Biochemist: An arginine stands beside a run of valines and isoleucines on our target, a cadherin domain of human cadherin EGF LAG seven-pass G-type receptor 3. The binder is a nanobody, numbered sequentially rather than by an antibody scheme.

Target: QSAHYSVSVNEDRPMGSTIVVISASDDDVGENARITYLLEDNLPQFRIDADSGAITLQAPLDYEDQVTYTLAITARDNGIPQKADTTYVEVMVNDVNDNAPQF

Starting nanobody: EVQLVESGGGLVQPGGSLTLSCAASGFTVSDYTMAWYRQAPGKKRELVAGIIDEDIILYMDSVKGRFTISRDNAKNSVYLQMNSLRAEDTAVYYCARFAEPYHLSLGDVDSWGQGTLVTVSS

Predicted starting complex, target first:
Amino acid sequence: QSAHYSVSVNEDRPMGSTIVVISASDDDVGENARITYLLEDNLPQFRIDADSGAITLQAPLDYEDQVTYTLAITARDNGIPQKADTTYVEVMVNDVNDNAPQF
Amino acid sequence: EVQLVESGGGLVQPGGSLTLSCAASGFTVSDYTMAWYRQAPGKKRELVAGIIDEDIILYMDSVKGRFTISRDNAKNSVYLQMNSLRAEDTAVYYCARFAEPYHLSLGDVDSWGQGTLVTVSS
């Protein structure tokens, strides 16, 4: 079963910061097998650590440019045959107002 | 000693609302990733919502827009506001603390509460 999650992130999140770590620890991939993580799409704003599954921000987010990103995260084992599972995370960018009232 | 105590469960009609509370002791909730899980009878425990840090909040898609996770650092507590409840939301709801920052997988939970039962029935 593919998991579907939504995560909200403020547009001013610092570059290089970790957003979330999603690890494959259930029966959807091979037990005792080494797990490798990848993002199916090449999104310049995000990177996944192949060993840990940590998703990090690699470019600035801009609410005015793009408000959502769909991350398709695949975990693969190194078994024969290889088992894999894909999780979807929708990243939603929150607009950050500097709190100054506008007239 | 790390303790998580859930409260606020009960019987509610479909479309109704409940607020769940998780009172934490032995640690500071703002230092940890915290989540709500639920387990319906005969089903696996599933992640409902997580609060990773002040800026990152995650929901399972089936509850997004209906449920809101929050925390109150002064009360060292985590909350789950549940609106527009449906029969399929019937479950025991558990508060969870994660050992590692940013982790939200079931295998990464290091402390569970005892659970609070939510029953949605007409």
């Amino acid at each position: 079963q593919s998991a579907h999650y939504s995560v909200s992130v403020n547009e001013d999140r610092p570059m290089g910061s970790t957003i979330v770590v999603i690890s494959a620890s259930d029966d959807d991939v091979g037990e005792n097998a080494r797990i490798t993580y990848l993002l199916e799409d090449n999104l310049p704003q995000f990177r996944i650590d192949a060993d840990s599954g940590a998703i990090t921000l690699q470019a600035p987010l801009d609410y005015e440019d793009q408000v959502t990103y769909t991350l398709a995260i695949t975990a693969r084992d190194n078994g024969i045959p290889q088992k894999a599972d894909t999780t979807y995370v929708e990243v939603m960018v929150n607009d950050v107002n500097d709190n100054a009232p506008q007239f | 000693e790390v303790q998580l105590v859930e409260s606020g469960g009960g019987l509610v009609q479909p479309g109704g609302s409940l607020t769940l509370s998780c009172a934490a002791s032995g640690f500071t909730v703002s230092d940890y990733t915290m989540a709500w899980y639920r387990q319906a009878p005969g089903k696996k425990r599933e992640l409902v919502a997580g609060i990773i840090d002040e800026d990152i909040i995650l929901y399972m898609d089936s509850v997004k827009g209906r449920f809101t996770i929050s925390r109150d650092n002064a009360k060292n507590s985590v909350y789950l506001q549940m609106n527009s409840l449906r029969a399929e939301d019937t479950a025991v709801y558990y508060c969870a603390r994660f050992a590692e920052p940013y982790h939200l997988s079931l295998g990464d939970v290091d402390s569970w509460g005892q659970g609070t039962l939510v029953t949605v029935s007409s």

How do they meet?

Structural biologist: The structures and binding outcomes here are all predicted, not measured. The nanobody's CDR2 and adjoining framework pair with the target strand from His4 to Ser8, while CDR2 aspartates face that arginine, Arg13. CDR3 lies along target Thr18 to Ser23.

Biochemist: What is the expected outcome of D53S, I57L, Y59F and H103F together?

Structural biologist: Probably diminished binding, so the start remains the working design. Binder positions 57 and 59 keep their backbone bonds to target Ser8 and Ser6, but position 53 loses its salt bridge to target Arg13. That may contribute, though no mutation is isolated.

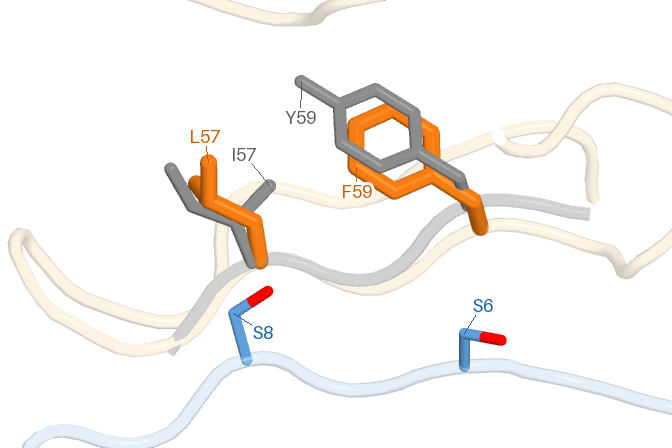
I57L and Y59F beside target Ser6 and Ser8, with old side chains gray, new ones orange and target residues blue. In every panel, a dashed line is a polar contact in that particular model; a bond that most other predictions lack is treated as absent in the text.

Biochemist: Does S105R compromise binding?

Structural biologist: No, it's a predicted improvement, and it enters the working design. This CDR3 serine hydrogen-bonds only to target Ser23. Arginine lies across target Val21, Ile22 and Ser23 and hydrogen-bonds to Tyr37 and the Ser52 backbone, so its reach probably helps.

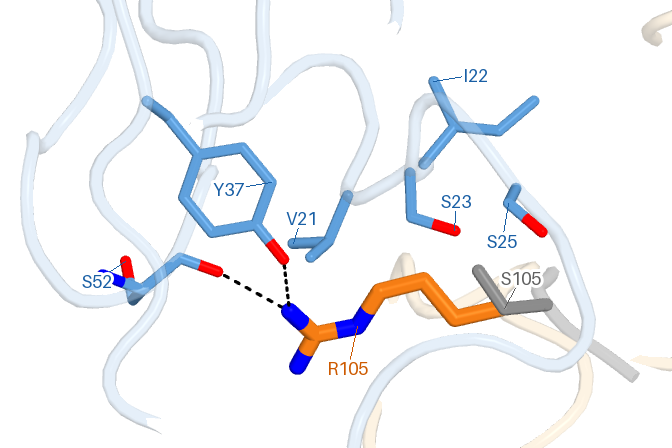
S105R with target Val21, Ile22, Ser23, Tyr37 and Ser52.

Biochemist: In which direction does Y102L push binding?

Structural biologist: Sharply downward in the prediction. The CDR3 tyrosine rests on target Thr18, hydrogen-bonds to Arg13 and pairs backbones with Val21. Leucine only grazes target Val20 and Val21, suggesting that the ring helps seat the loop.

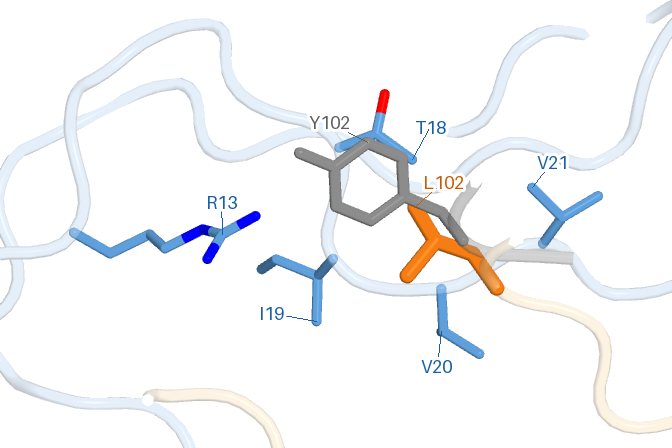
Y102L with target Arg13, Thr18, Val20 and Val21.

Biochemist: What should we expect from E54V, I56L, A99G and H103S?

Structural biologist: Probably unchanged binding, so none is kept. Binder Leu56 retains isoleucine's contacts with target Arg13 and Ile19 and adds Val9, while binder Ser103 loses most of histidine's contact with target Val21. Binder positions 54 and 99 make no lasting contact either way.

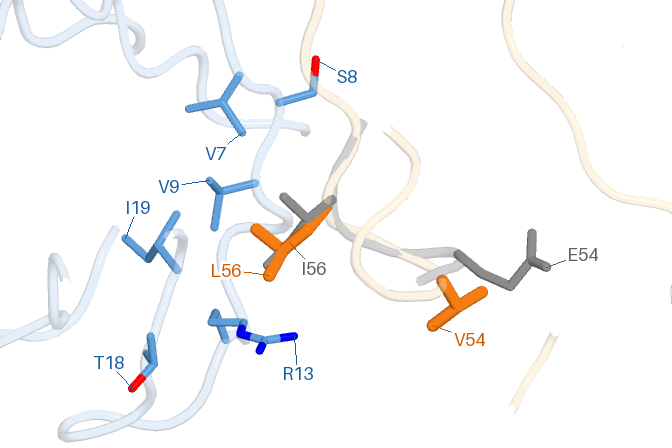
I56L and E54V with target Val9, Arg13 and Ile19.

Biochemist: Do I56N and F98M compromise binding?

Structural biologist: No, modelled binding improves, and both are kept. In CDR2, Asn56 replaces nonpolar packing with hydrogen bonds to target Arg13 and the Ser8 backbone, although binder Asp53 and Tyr102 lose their bonds to that arginine. CDR3 position 98 has no stable target contact before or after. Neither mutation can take sole credit.

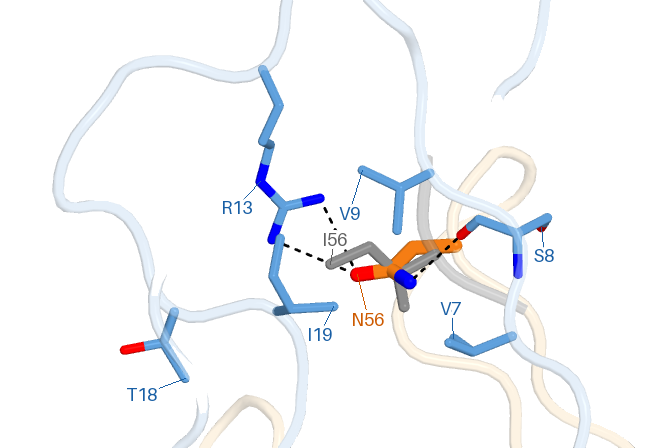
I56N with target Ser8, Arg13 and Ile19.

Biochemist: Which way do E54V, N56L, A99G and H103S push binding?

Structural biologist: Nowhere; the prediction stays put, as does the working design. Binder Leu56 trades hydrogen bonds for packing, and Ser103 only brushes target Val21. Binder Asp53 and Asp55 gain salt bridges to target Arg13, perhaps offsetting the losses.

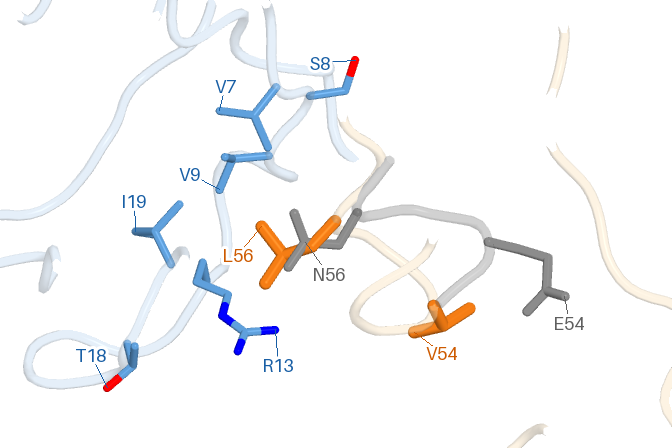
N56L and E54V with target Ser8, Val9, Arg13 and Ile19.

Biochemist: What is the expected outcome of R105Y?

Structural biologist: Probably greatly diminished binding. Tyrosine keeps contact with target Ser23 but loses Val21, Ile22 and Ser52, and CDR2 loses hydrogen bonds to target Ser8. A rigid ring may be unable to follow arginine's path.

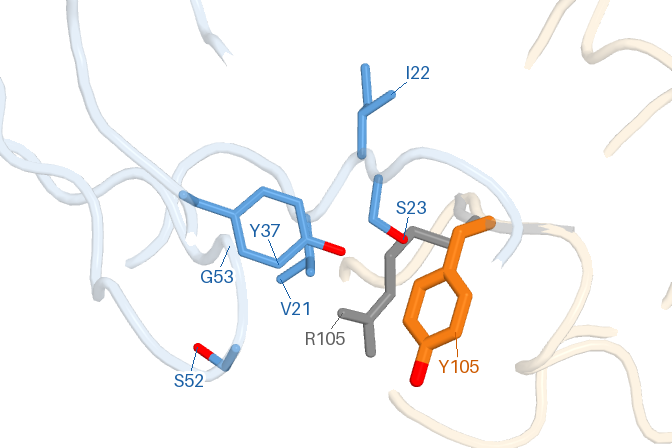
R105Y with target Val21, Ile22, Ser23 and Ser52.

Biochemist: Does I57Y compromise binding?

Structural biologist: No, it's predicted to match the working design, which keeps isoleucine. Both residues hold target Ser8 through their backbone, which probably explains the tolerance.

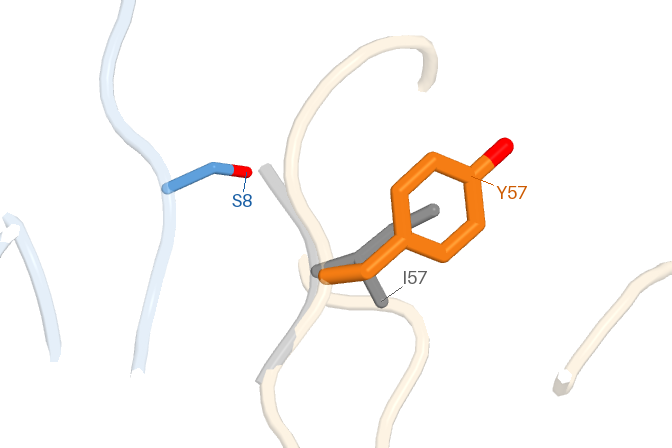
I57Y with target Ser8.

Biochemist: In which direction does N56L alone push binding?

Structural biologist: Neither way, as modelled, so asparagine stays. Leucine gives up the hydrogen bonds but nestles against target Val9, Arg13 and Ile19, and binder Asp53 regains its salt bridge. This mixed surface seems to accept either chemistry, so the earlier gain need not come from asparagine.

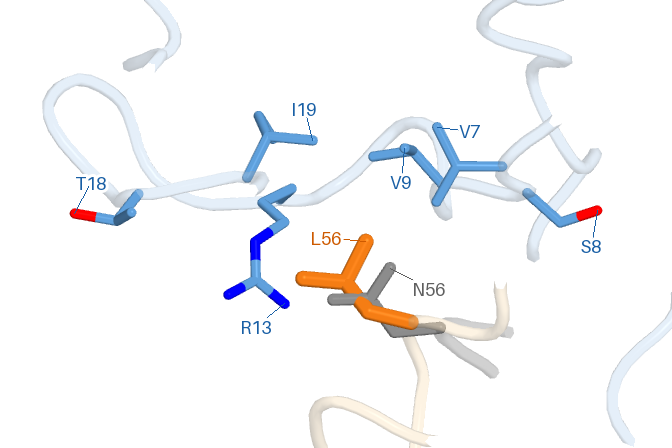
N56L with target Ser8, Val9, Arg13 and Ile19.

Biochemist: What should Y59F and Y102F do?

Structural biologist: Probably leave binding unchanged; neither is kept. Binder Phe59 still pairs with target Ser6, and binder Phe102 retains target Thr18 and Val21. Both hydroxyls look dispensable. Given the leucine result, the ring seems to be what counts at 102.

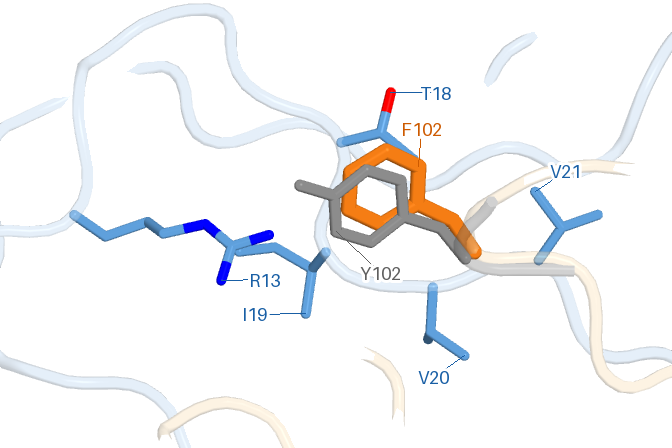
Y102F with target Thr18 and Val21.

Biochemist: Does G107R weaken binding?

Structural biologist: No, predicted binding is about equal, and glycine stays. This CDR3 position goes from no settled contact to merely skimming target Asp27 and Ile35, apparently too little to matter.

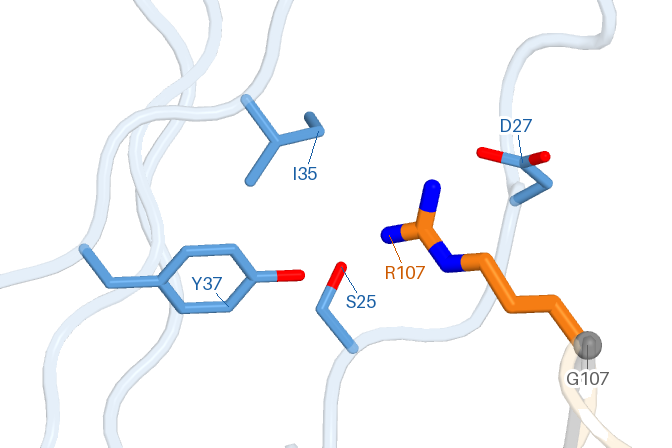
G107R with target Asp27 and Ile35.

Biochemist: Where does L104W send binding?

Structural biologist: Steeply downward, by the prediction. Binder Leu104 sits against target Val20 and pairs backbones with Val21. Tryptophan may be too bulky, but that design yields no reliable bound structure, so its contacts are unknown.

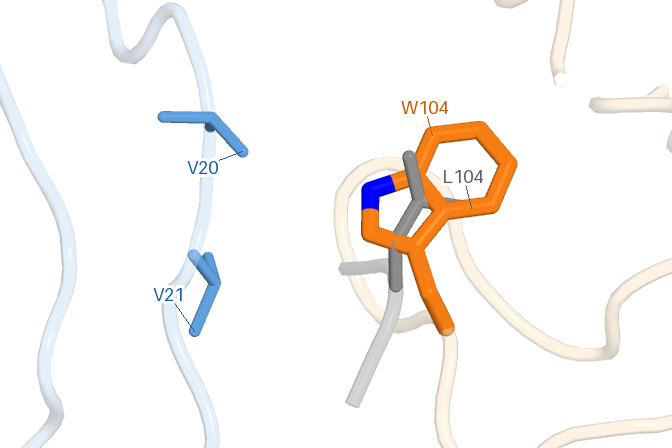
L104W with target Val20 and Val21.

Biochemist: What is expected of Y59M with H103M?

Structural biologist: Probably diminished binding, so both are dropped. Yet binder Met59 keeps the backbone bond to target Ser6, and binder Met103 still leans on target Val21. The contacts don't explain this loss.

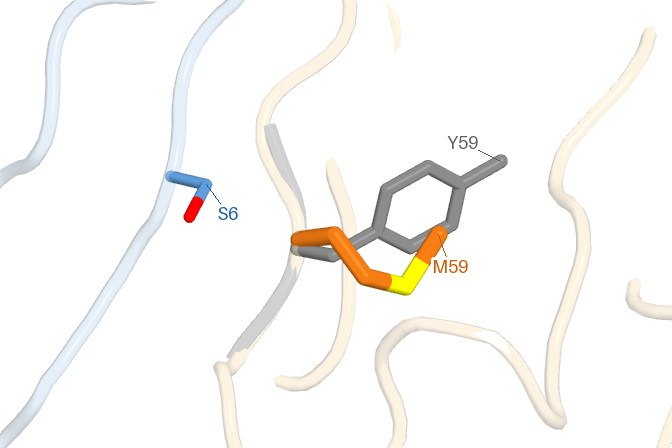
Y59M with target Ser6.

Biochemist: Do N56L, A99S, H103S and R105E compromise binding?

Structural biologist: Yes, severely, in the prediction. Binder Glu105 still covers target Val21 to Ser23 but loses the bond to the Ser52 backbone. Its negative charge may also sit poorly near target Asp26 and Asp27. N56L and H103S are tolerated in other designs, making glutamate the likeliest cause, though it isn't isolated.

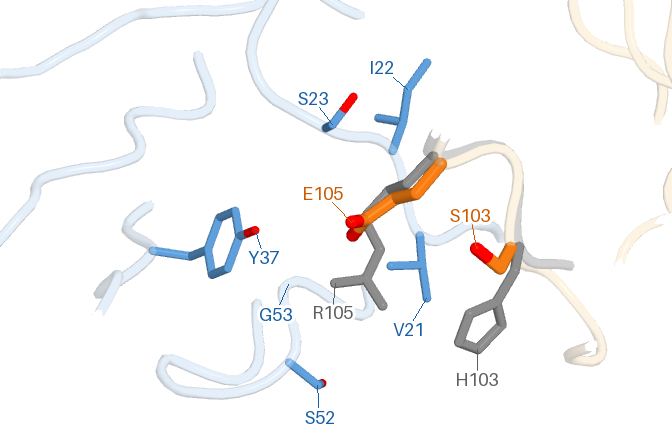
R105E and H103S with target Val21, Ile22, Ser23 and Ser52.

Biochemist: Which way do I52L, D53E, N56L and G107R push binding?

Structural biologist: Upward, as computed, and all four join the working design. Binder Ile52 only grazes target Ile19, whereas leucine settles against Val20. Binder Glu53, longer than aspartate, restores a salt bridge to target Arg13. Binder Leu56 meets target Val7 and Ile19, and framework Lys44 gains a salt bridge to target Asp28. N56L and G107R are each neutral alone, which points to positions 52 and 53, or to the combination.

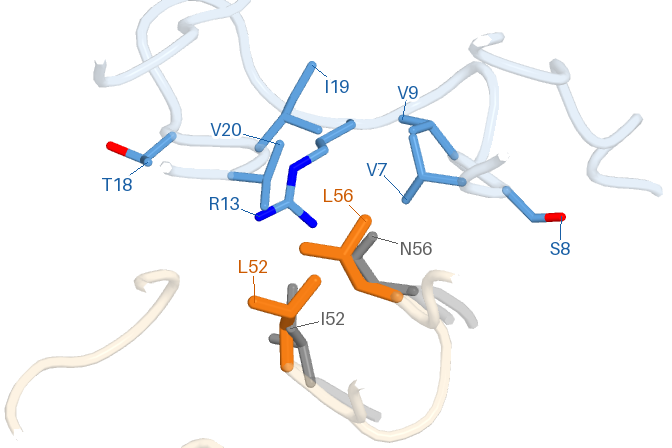
N56L and I52L with target Val7, Arg13, Ile19 and Val20.

Biochemist: What is the likely outcome of E53D, H103S, R105T and R107G?

Structural biologist: Weaker predicted binding, so none is kept. Binder Asp53 preserves the salt bridge, but Thr105 reaches only target Ser23, much like the original serine. With binder Ser103 also shorter, target Val21 loses much of its cover, a plausible cause. Binder Lys44 loses its salt bridge too.

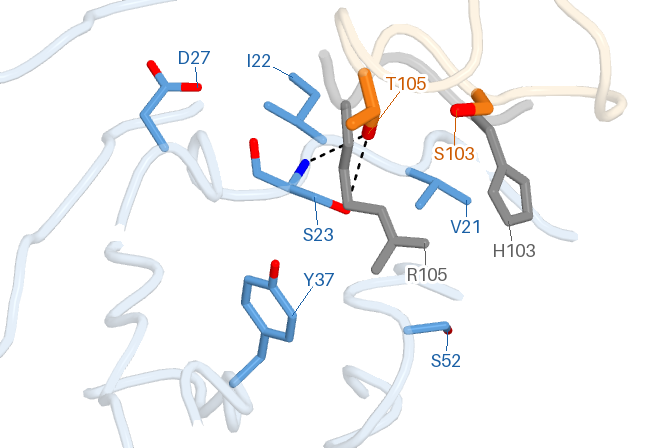
R105T and H103S with target Val21, Ser23, Tyr37 and Ser52.

Biochemist: Does R105L compromise binding?

Structural biologist: No, it's a predicted match, and arginine stays. Leucine preserves the packing along target Val21 to Ser23 without arginine's hydrogen bonds. That suggests packing matters more than positive charge here, although binder Arg107 takes over the bond to target Tyr37 and may compensate.

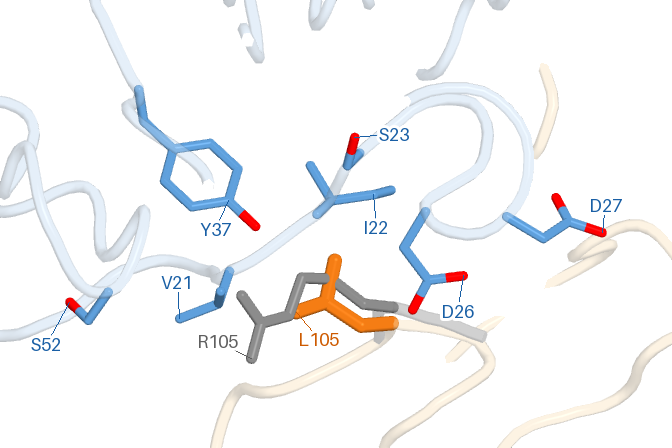
R105L with target Val21, Ile22, Ser23 and Tyr37.

Biochemist: In which direction do L106R and R107S move binding?

Structural biologist: Nowhere, by the prediction, so neither is adopted. Binder position 106 goes from no lasting contact to a salt bridge with target Asp27, while 107 loses its light touch there. An exposed salt bridge may gain little in competition with water.

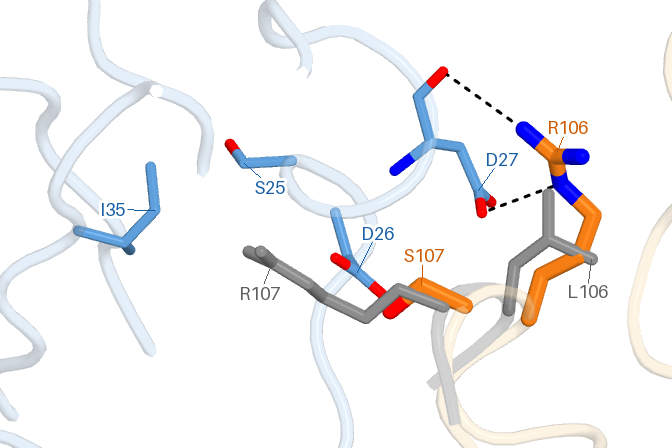
L106R and R107S with target Asp27 and Ile35.

Biochemist: Which design is best overall?

Structural biologist: The one carrying I52L, D53E, I56L, F98M, S105R and G107R relative to the start. It is predicted to bind far better, with a confidently modelled interface.

Its sequence: EVQLVESGGGLVQPGGSLTLSCAASGFTVSDYTMAWYRQAPGKKRELVAGILEEDLILYMDSVKGRFTISRDNAKNSVYLQMNSLRAEDTAVYYCARMAEPYHLRLRDVDSWGQGTLVTVSS

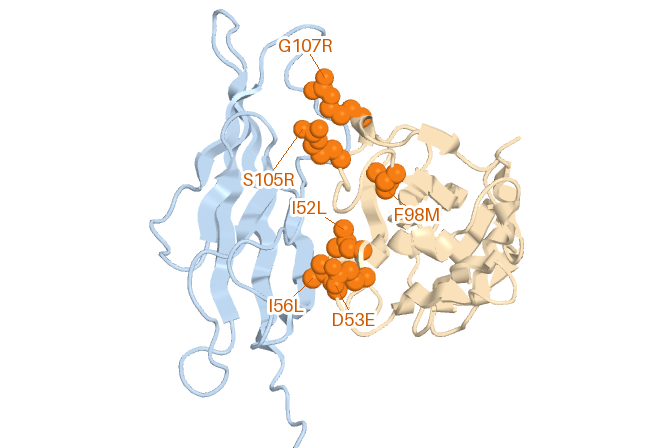
The final complex, with the target pale blue, the binder pale orange and side chains that differ from the start as orange spheres.

Biochemist: So what does this target want from a binder?

Structural biologist: The predictions favor backbone pairing in two places: binder 57, 59 and 61 with target Ser8, Ser6 and His4, and binder 102 and 104 with target Val21. Around that, the best design has leucines at 52, 56 and 58 on the target's nonpolar surface and an acid at 53 facing target Arg13. Asparagine also serves at 56, and tyrosine at 57.

In CDR3, the predictions favor an aromatic ring at 102, leucine at 104, and arginine or leucine at 105 to cover target Val21 to Ser23. They strongly disfavor leucine at 102, tryptophan at 104 and tyrosine at 105. Short polar residues at 105 also look poorer, as does glutamate, though threonine and glutamate appear only alongside other mutations.